The target was the transcription antitermination protein NusB from Spiroplasma: MEKSITYLKKQRRSSVQILYKLSILNEDIDKIKQEVLDNSQFDKLDDDLINYILKILDQYETIKQSILKLIPNNWSWERLPNIIKAILSVSAFEIINNINPKAVVINEAIEMVREFLPSWDTNFINGLLDKIN

The starting design was a minibinder of 69 residues: MKEKGLEQVKIMREKLGGSPEYLDIAEEIIKKGKDKTIVKVLILLEMVEYNPDQVDEVSKKLKEIKKKQ

A model of the two together, with the target as the first chain:
């Protein structure tokens, strides 16, 4: 039995919160990895979720570079809202690693953007993620 | 996280030229909160920054978070 849709949504949202913290603190990824491994800062992380998040953190620079090369030259990583950075990072990770079908990943990313920043440009999100391999 | 959260509240107060109730509530939560809670608060503040018409809903959520502390 594959994981439920509800579990997958929780997995993405938990990871978004952790990547939001990374973005806000602009801290060493190793510190965030240790907090995830200690399971002291985030309630009820099961082993599958811990492994999912650690894989994102292990690949973070590759993921960020994949997003950066698709951002128009007149934009920058620093101009993106922190919640958008987190959503794009989790979404790009899933696409790059074939964790879930791209169409599903994009739809879930747009759903999260509409939930957190409903006035923000979802066409930008769709266009960027569609180009991630 | 606490120091960064309080800095964001200060920045928002400076931009607004005042301190609406939701920022006072957010600051109180941040002073007592763990990182998970502070992250939730900061996401809510970013929602207001980009969607000012959501102030009442965000204020309600912040009050709920404070009540659970």
């Amino acid at each position: 039995m594959e994981k439920s849709i509800t579990y997958l949504k929780k997995q993405r949202r938990s990871s978004v919160q952790i990547l939001y913290k990374l973005s806000i603190l602009n801290e060493d990824i190793d510190k965030i990895k240790q907090e995830v491994l200690d399971n002291s800062q985030f309630d009820k992380l099961d082993d599958d979720l811990i492994n999912y998040i650690l894989k994102i953190l292990d690949q973070y620079e590759t993921i960020k570079q994949s997003i950066l090369k698709l951002i128009p030259n007149n934009w920058s990583w620093e101009r993106l809202p922190n919640i958008i950075k987190a959503i794009l990072s989790v979404s790009a990770f899933e696409i790059i690693n074939n964790i879930n079908p791209k169409a599903v990943v994009i739809n879930e990313a747009i759903e999260m953007v509409r939930e957190f920043l409903p006035s923000w440009d979802t066409n930008f999100i769709n266009g960027l993620l569609d180009k991630i391999n | 996280m606490k120091e960064k959260g309080l800095e964001q509240v200060k920045i928002m107060r400076e931009k607004l030229g005042g301190s609406p109730e939701y920022l006072d509530i957010a600051e109180e939560i941040i002073k007592k909160g763990k990182d998970k809670t502070i992250v939730k608060v900061l996401i809510l503040l970013e929602m207001v920054e980009y969607n000012p018409d959501q102030v009442d809903e965000v204020s309600k959520k912040l009050k709920e978070i404070k009540k659970k502390q």

The site on NusB combined a helical stretch bearing Gln17, Tyr20, Lys21, Ile24 and Leu25, the segment from Pro81 to Ile83, and a helix end and loop running from Glu115 to Trp120. The binder laid its third helix across these, placing its Val39, Leu42 and Ile43 around the target's Tyr20, while its Met1 and Lys4 rested on the target's Ile24 and Leu25. All structures and binding changes described here were computed from modelled interfaces, not measured. Each variant was compared with the parent sequence, meaning the best design up to that point.

The first variant had leucine in place of Lys40, in the third helix, and predicted affinity was essentially unchanged. The lysine had only grazed the target's Gln17, and leucine found no lasting partner, so the added hydrophobic surface apparently went unused. The swap was dropped.

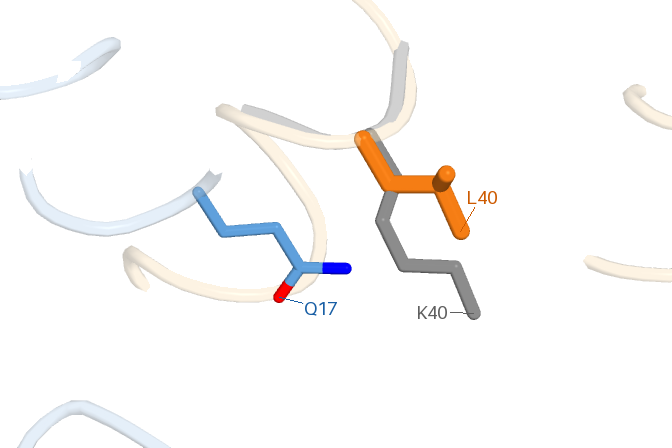
Leucine (orange) in place of Lys40 (gray), with the target's Gln17 (blue). The close-ups each come from a single predicted structure, whose polar contacts are dashed; some don't hold up in repeat predictions, and the text doesn't count them.

With lysine in place of Met47, further along that helix, predicted affinity rose. Methionine had lain against the target's Phe116. Lysine kept that contact, reached the target's Pro118 and hydrogen-bonded to the backbone of its Glu115. A long carbon chain with a polar tip plausibly suited this mix of nonpolar side chains and exposed backbone. This variant became the parent sequence.

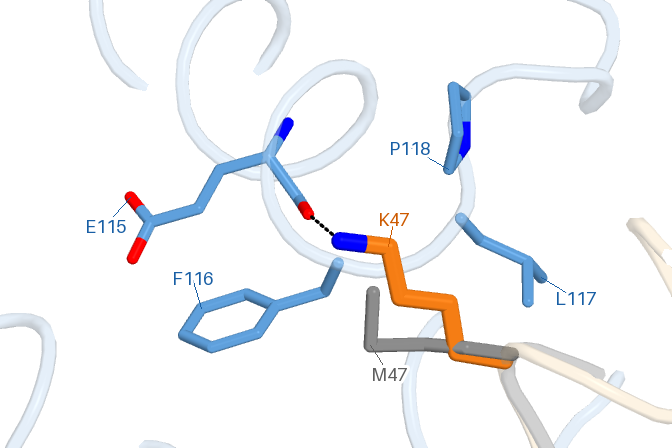
Lysine in place of Met47, beside target residues Glu115 to Pro118.

Tryptophan in place of Gln8, arginine in place of Glu46 and tryptophan in place of Tyr50 were tried together, and computed binding went down steeply. No reliable bound arrangement emerged. In the parent, Gln8 had no regular partner, but Glu46 hydrogen-bonded to the target's Tyr20 and the backbone of its Asn82 and Ile83, while Tyr50 nestled against the target's Pro81, Leu117 and Trp120. Either reversing the charge or enlarging the ring could have disrupted this region, although the effects could not be separated.

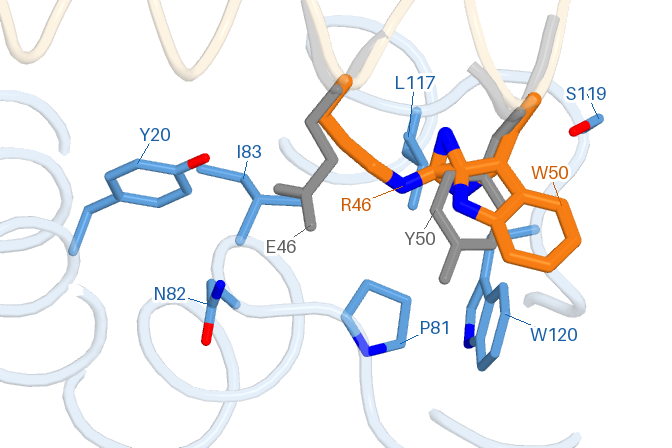
Tryptophan in place of Tyr50 and arginine in place of Glu46, overlaid on the parent's pose near the target's Tyr20, Pro81, Ile83 and Trp120.

Methionine in place of Asn51, in the loop after the third helix, left computed binding about level. Asparagine had hydrogen-bonded to the side chain and backbone of the target's Ser119, whereas methionine simply lay along target residues Leu117 to Ser119. Nonpolar contact may have compensated for the missing bonds. Asn51 stayed.

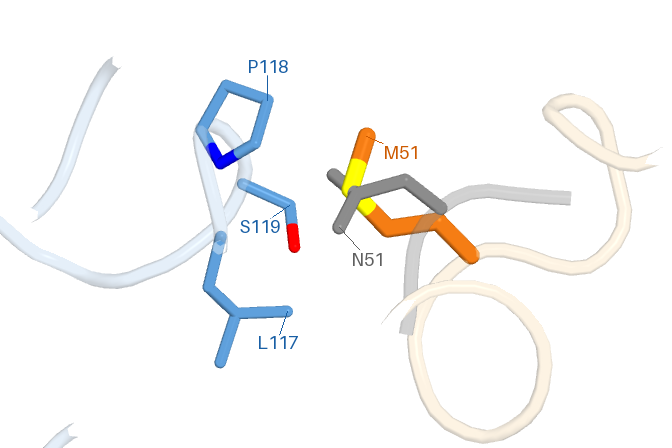
Methionine in place of Asn51, with the target's Leu117, Pro118 and Ser119.

A variant with isoleucine in place of Gln8 and glutamine in place of Asp35 showed little change in predicted affinity. Ile8, in the first helix, gained a contact with the target's Ile24. Early in the third helix, Asp35 had formed a salt bridge with the target's Lys21 while sitting near the like charge of the target's Glu35. Neutral glutamine removed both attraction and repulsion, hydrogen-bonding instead to the target's Lys21 and Gln41. Gains and losses may have cancelled, and neither swap was kept.

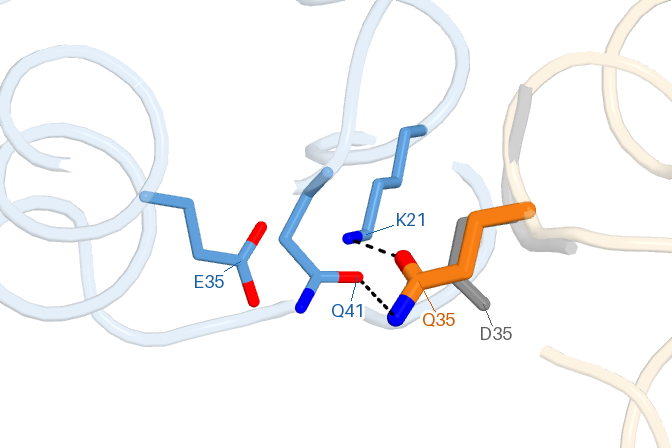
Glutamine in place of Asp35, with the target's Lys21, Glu35 and Gln41.

Aspartate in place of Leu42, alanine in place of Lys47 and arginine in place of Tyr50 came next, and predicted affinity fell. Position 42 kept its backbone hydrogen bond to the target's Tyr20 but lost its packing there, and alanine only brushed the target's Leu117. Arginine gave up the target's Leu117 and Trp120 and bonded to the backbone of its Arg79 and Leu80, and the binder as a whole shifted. The new polar contacts seemingly could not repay the lost packing.

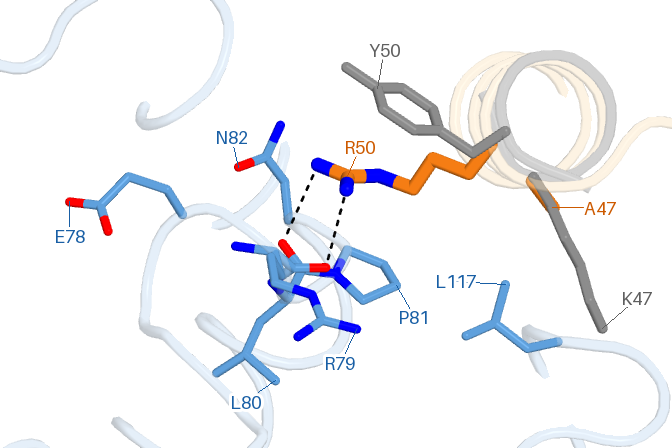
Arginine in place of Tyr50 and alanine in place of Lys47, with the parent overlaid on the new pose, near target residues Glu78 to Asn82 and Leu117.

When glutamate was put in place of Asp35, computed binding went down. The salt bridge to the target's Lys21 survived, as did the nearby like charge of the target's Glu35, but contact with its Gln41 disappeared. The binder's Lys36 also lost a backbone hydrogen bond to that glutamine. One extra methylene group probably disturbed the local fit without relieving the repulsion.

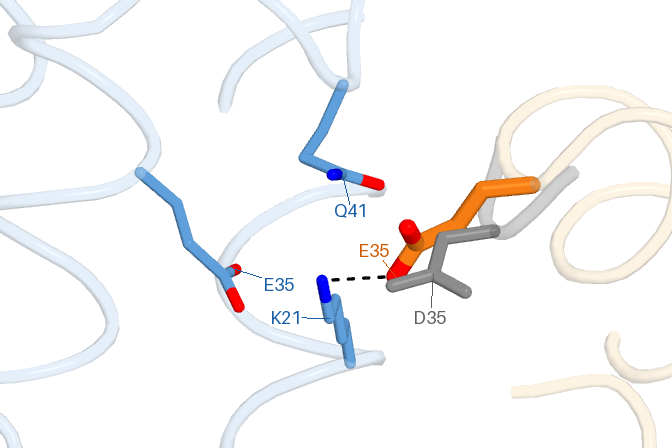
Glutamate in place of Asp35, with the target's Lys21, Glu35 and Gln41.

Alanine in place of Gly33, paired with arginine in place of Lys40, raised predicted affinity. Neither new residue touched NusB consistently, so direct contacts did not explain the gain. Elsewhere, the binder's Met1 picked up the target's Ile24, and its Glu46 packed against the target's Asn82. Alanine might have stiffened the loop before the third helix, but neither swap was tested alone. Both were carried forward.

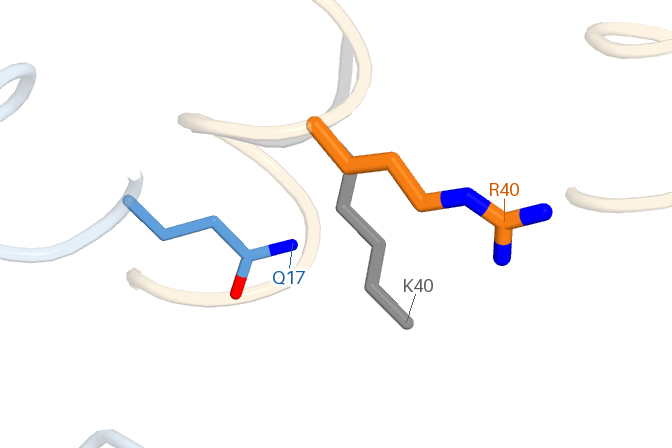
Arginine in place of Lys40, with the target's Gln17.

With histidine in place of Glu46 and valine in place of Asn51, predicted affinity fell sharply, and the binder could not be placed on the target with any certainty. The swaps removed the side chains that had hydrogen-bonded to the target's Tyr20, Asn82, Ile83 and Ser119. Since position 51 had tolerated methionine, losing the glutamate was the likelier cause, though branched valine may have contributed.

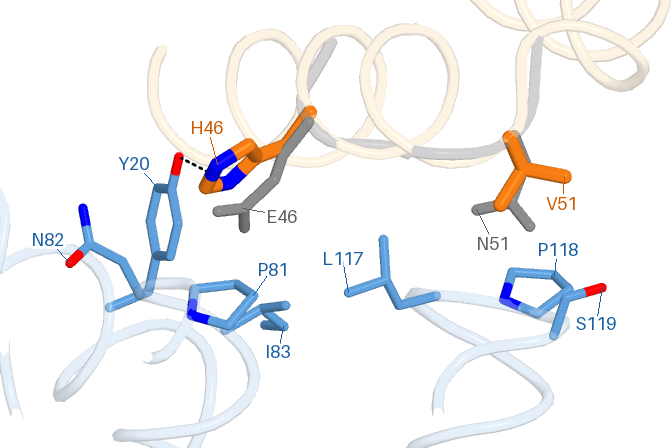
Histidine in place of Glu46 and valine in place of Asn51, near the target's Tyr20, Asn82, Ile83 and Ser119.

Tyrosine in place of Asp35 sent computed binding far down. The ring lay against the target's Lys21, Gln41 and Phe42, but the salt bridge was gone, and the binder's Lys36 lost contacts with the same Gln41 and Phe42. The glutamine variant had managed without the salt bridge, so the ring's bulk seemed the better explanation.

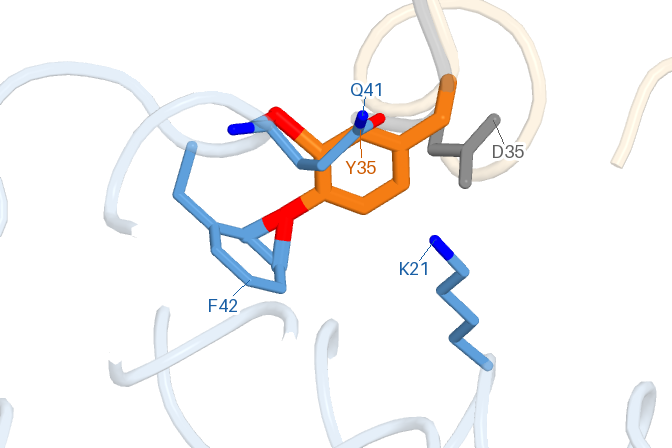
Tyrosine in place of Asp35, with the target's Lys21, Gln41 and Phe42.

Methionine in place of Glu46 produced a large fall in predicted affinity. Methionine made nonpolar contacts with the target's Tyr20, Ile83 and Leu117 but reproduced none of the glutamate's hydrogen bonds. The target's Asn82 and Ile83 lay at the start of a helix, where backbone NH groups typically lack partners and welcome a carboxylate. This single swap suggested that satisfying those groups mattered much more than covering the surface around them.

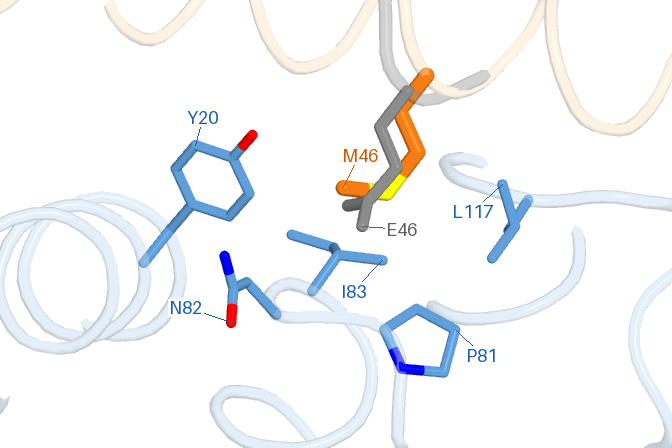
Methionine in place of Glu46, with the target's Tyr20, Pro81, Asn82, Ile83 and Leu117.

The next variant combined glutamate in place of Asp35, arginine in place of Lys47 and serine in place of Tyr50. Computed binding went down. Arginine hydrogen-bonded to the backbone of the target's Glu115 and Phe116, but little serine scarcely reached the target's Pro81, Leu117 and Trp120. Glutamate at position 35 had already been unfavorable alone, and losing the ring may have added a cost. Arginine's own effect remained unknown.

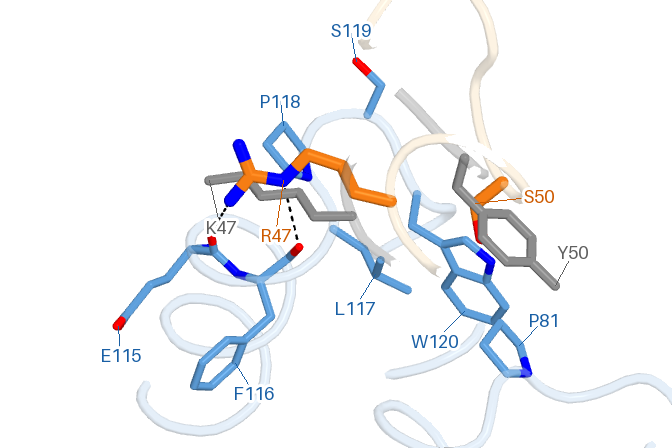
Arginine in place of Lys47 and serine in place of Tyr50, with the target's Pro81 and Glu115 to Trp120.

With tryptophan in place of Lys47, predicted affinity held roughly steady. The ring rested on the target's Pro118, giving up the lysine's contact with the target's Phe116 and its bond to the Glu115 backbone. That bond was therefore apparently dispensable, perhaps because an aromatic ring against proline offered comparable value. The parent sequence kept its lysine.

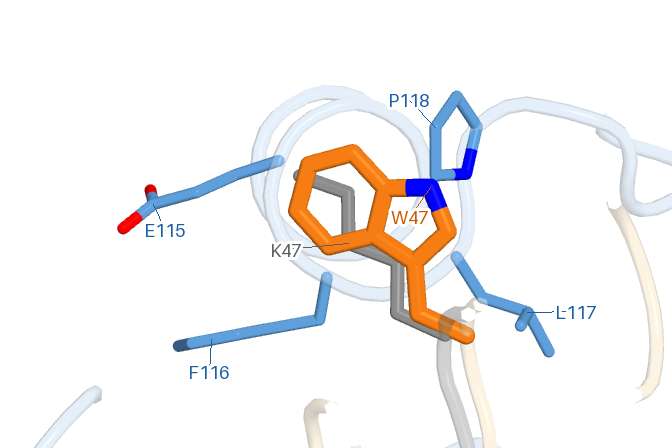
Tryptophan in place of Lys47, beside target residues Glu115 to Pro118.

Valine in place of Met1, at the binder's amino terminus, made no clear difference to computed binding. The shorter side chain still met the target's Lys21 and Leu25, though no longer its Ile24. This edge of the interface seemed to tolerate a smaller hydrophobic residue, but the swap was not adopted.

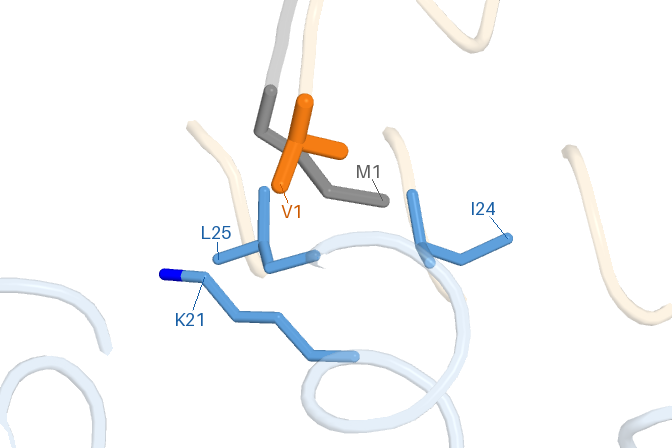
Valine in place of Met1, with the target's Lys21, Ile24 and Leu25.

Lysine was then put in place of Val55, in the fourth helix, and computed binding went up. Neither residue had a persistent target contact, and the binder's Lys36 actually lost its backbone bond to the target's Gln41. The contacts thus offered no explanation, although an effect on the binder's own helix or charge was possible. The swap joined the parent sequence.

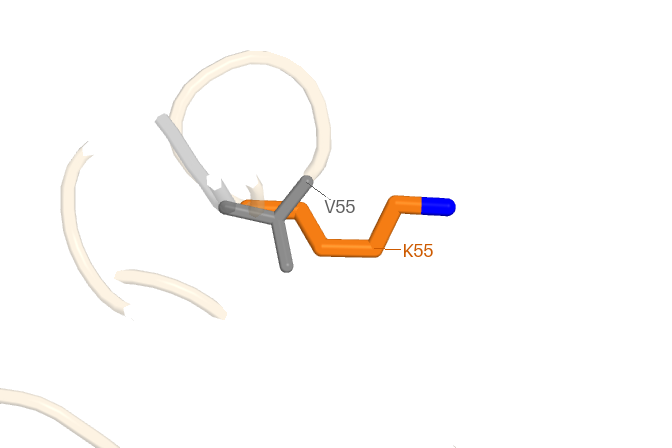
Lysine in place of Val55, with no target residue near enough to show.

Isoleucine in place of Lys2, lysine in place of Gln8 and lysine in place of Gln54 were introduced together, and predicted affinity rose. Positions 2 and 8, in the first helix, had no stable target contact before or after, and Lys54, in a loop, merely skimmed the target's Pro118. So slight a contact hardly accounted for the gain, and no single swap could be credited. All three were retained.

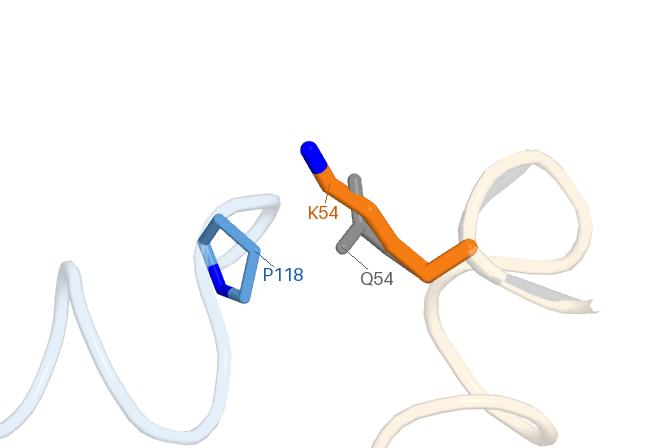
Lysine in place of Gln54, with the target's Pro118.

Leucine in place of Tyr50 lowered predicted affinity. Leucine still touched the target's Pro81 and Leu117, but the contact with its Trp120 and the hydrogen bond from the binder's backbone to its Ser119 were lost. Hydrophobic character alone appeared insufficient here, probably because the patch suited the reach and flat shape of tyrosine, which was kept.

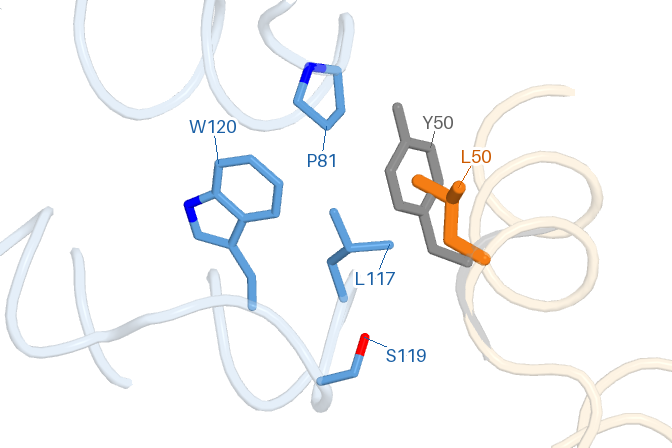
Leucine in place of Tyr50, with the target's Pro81, Leu117, Ser119 and Trp120.

The best design overall carried Ile2, Lys8, Ala33, Arg40, Lys47, Lys54 and Lys55. Its interface was modelled with confidence, and its predicted affinity stood far above that of the starting design.

Its sequence was: MIEKGLEKVKIMREKLGGSPEYLDIAEEIIKKAKDKTIVRVLILLEKVEYNPDKKDEVSKKLKEIKKKQ

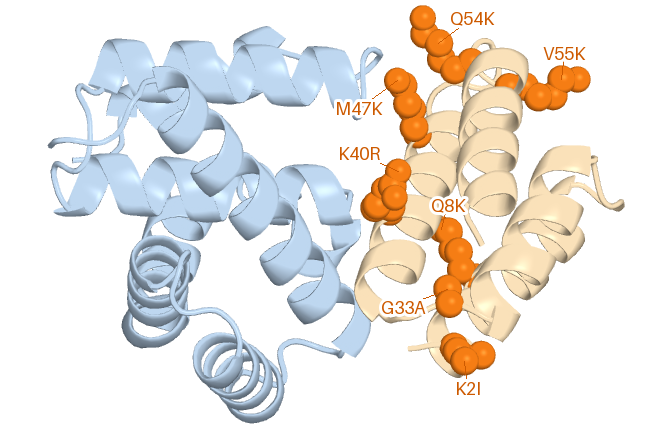
The final complex, with NusB in pale blue, the binder in pale orange and the side chains that differ from the start as orange spheres.

The predictions favored a binder with glutamate at position 46, bonding to the target's Tyr20 and the backbone of its Asn82 and Ile83, and tyrosine at position 50, spanning the target's Pro81, Leu117 and Trp120. Position 35 was well served by a short aspartate facing the target's Lys21, with glutamine tolerated in one paired swap. At position 47, beside the target's Pro118, lysine outperformed methionine and tryptophan did about as well as lysine. The binder's Val39, Leu42 and Ile43 supplied the hydrophobic center, though none was varied alone, while positions 1 and 51 allowed some latitude.

The predictions disfavored replacing Glu46, putting glutamate or a bulky ring at position 35, and shrinking Tyr50. They also rewarded several swaps with little or no target contact, many of them to basic residues, for reasons the interface did not reveal.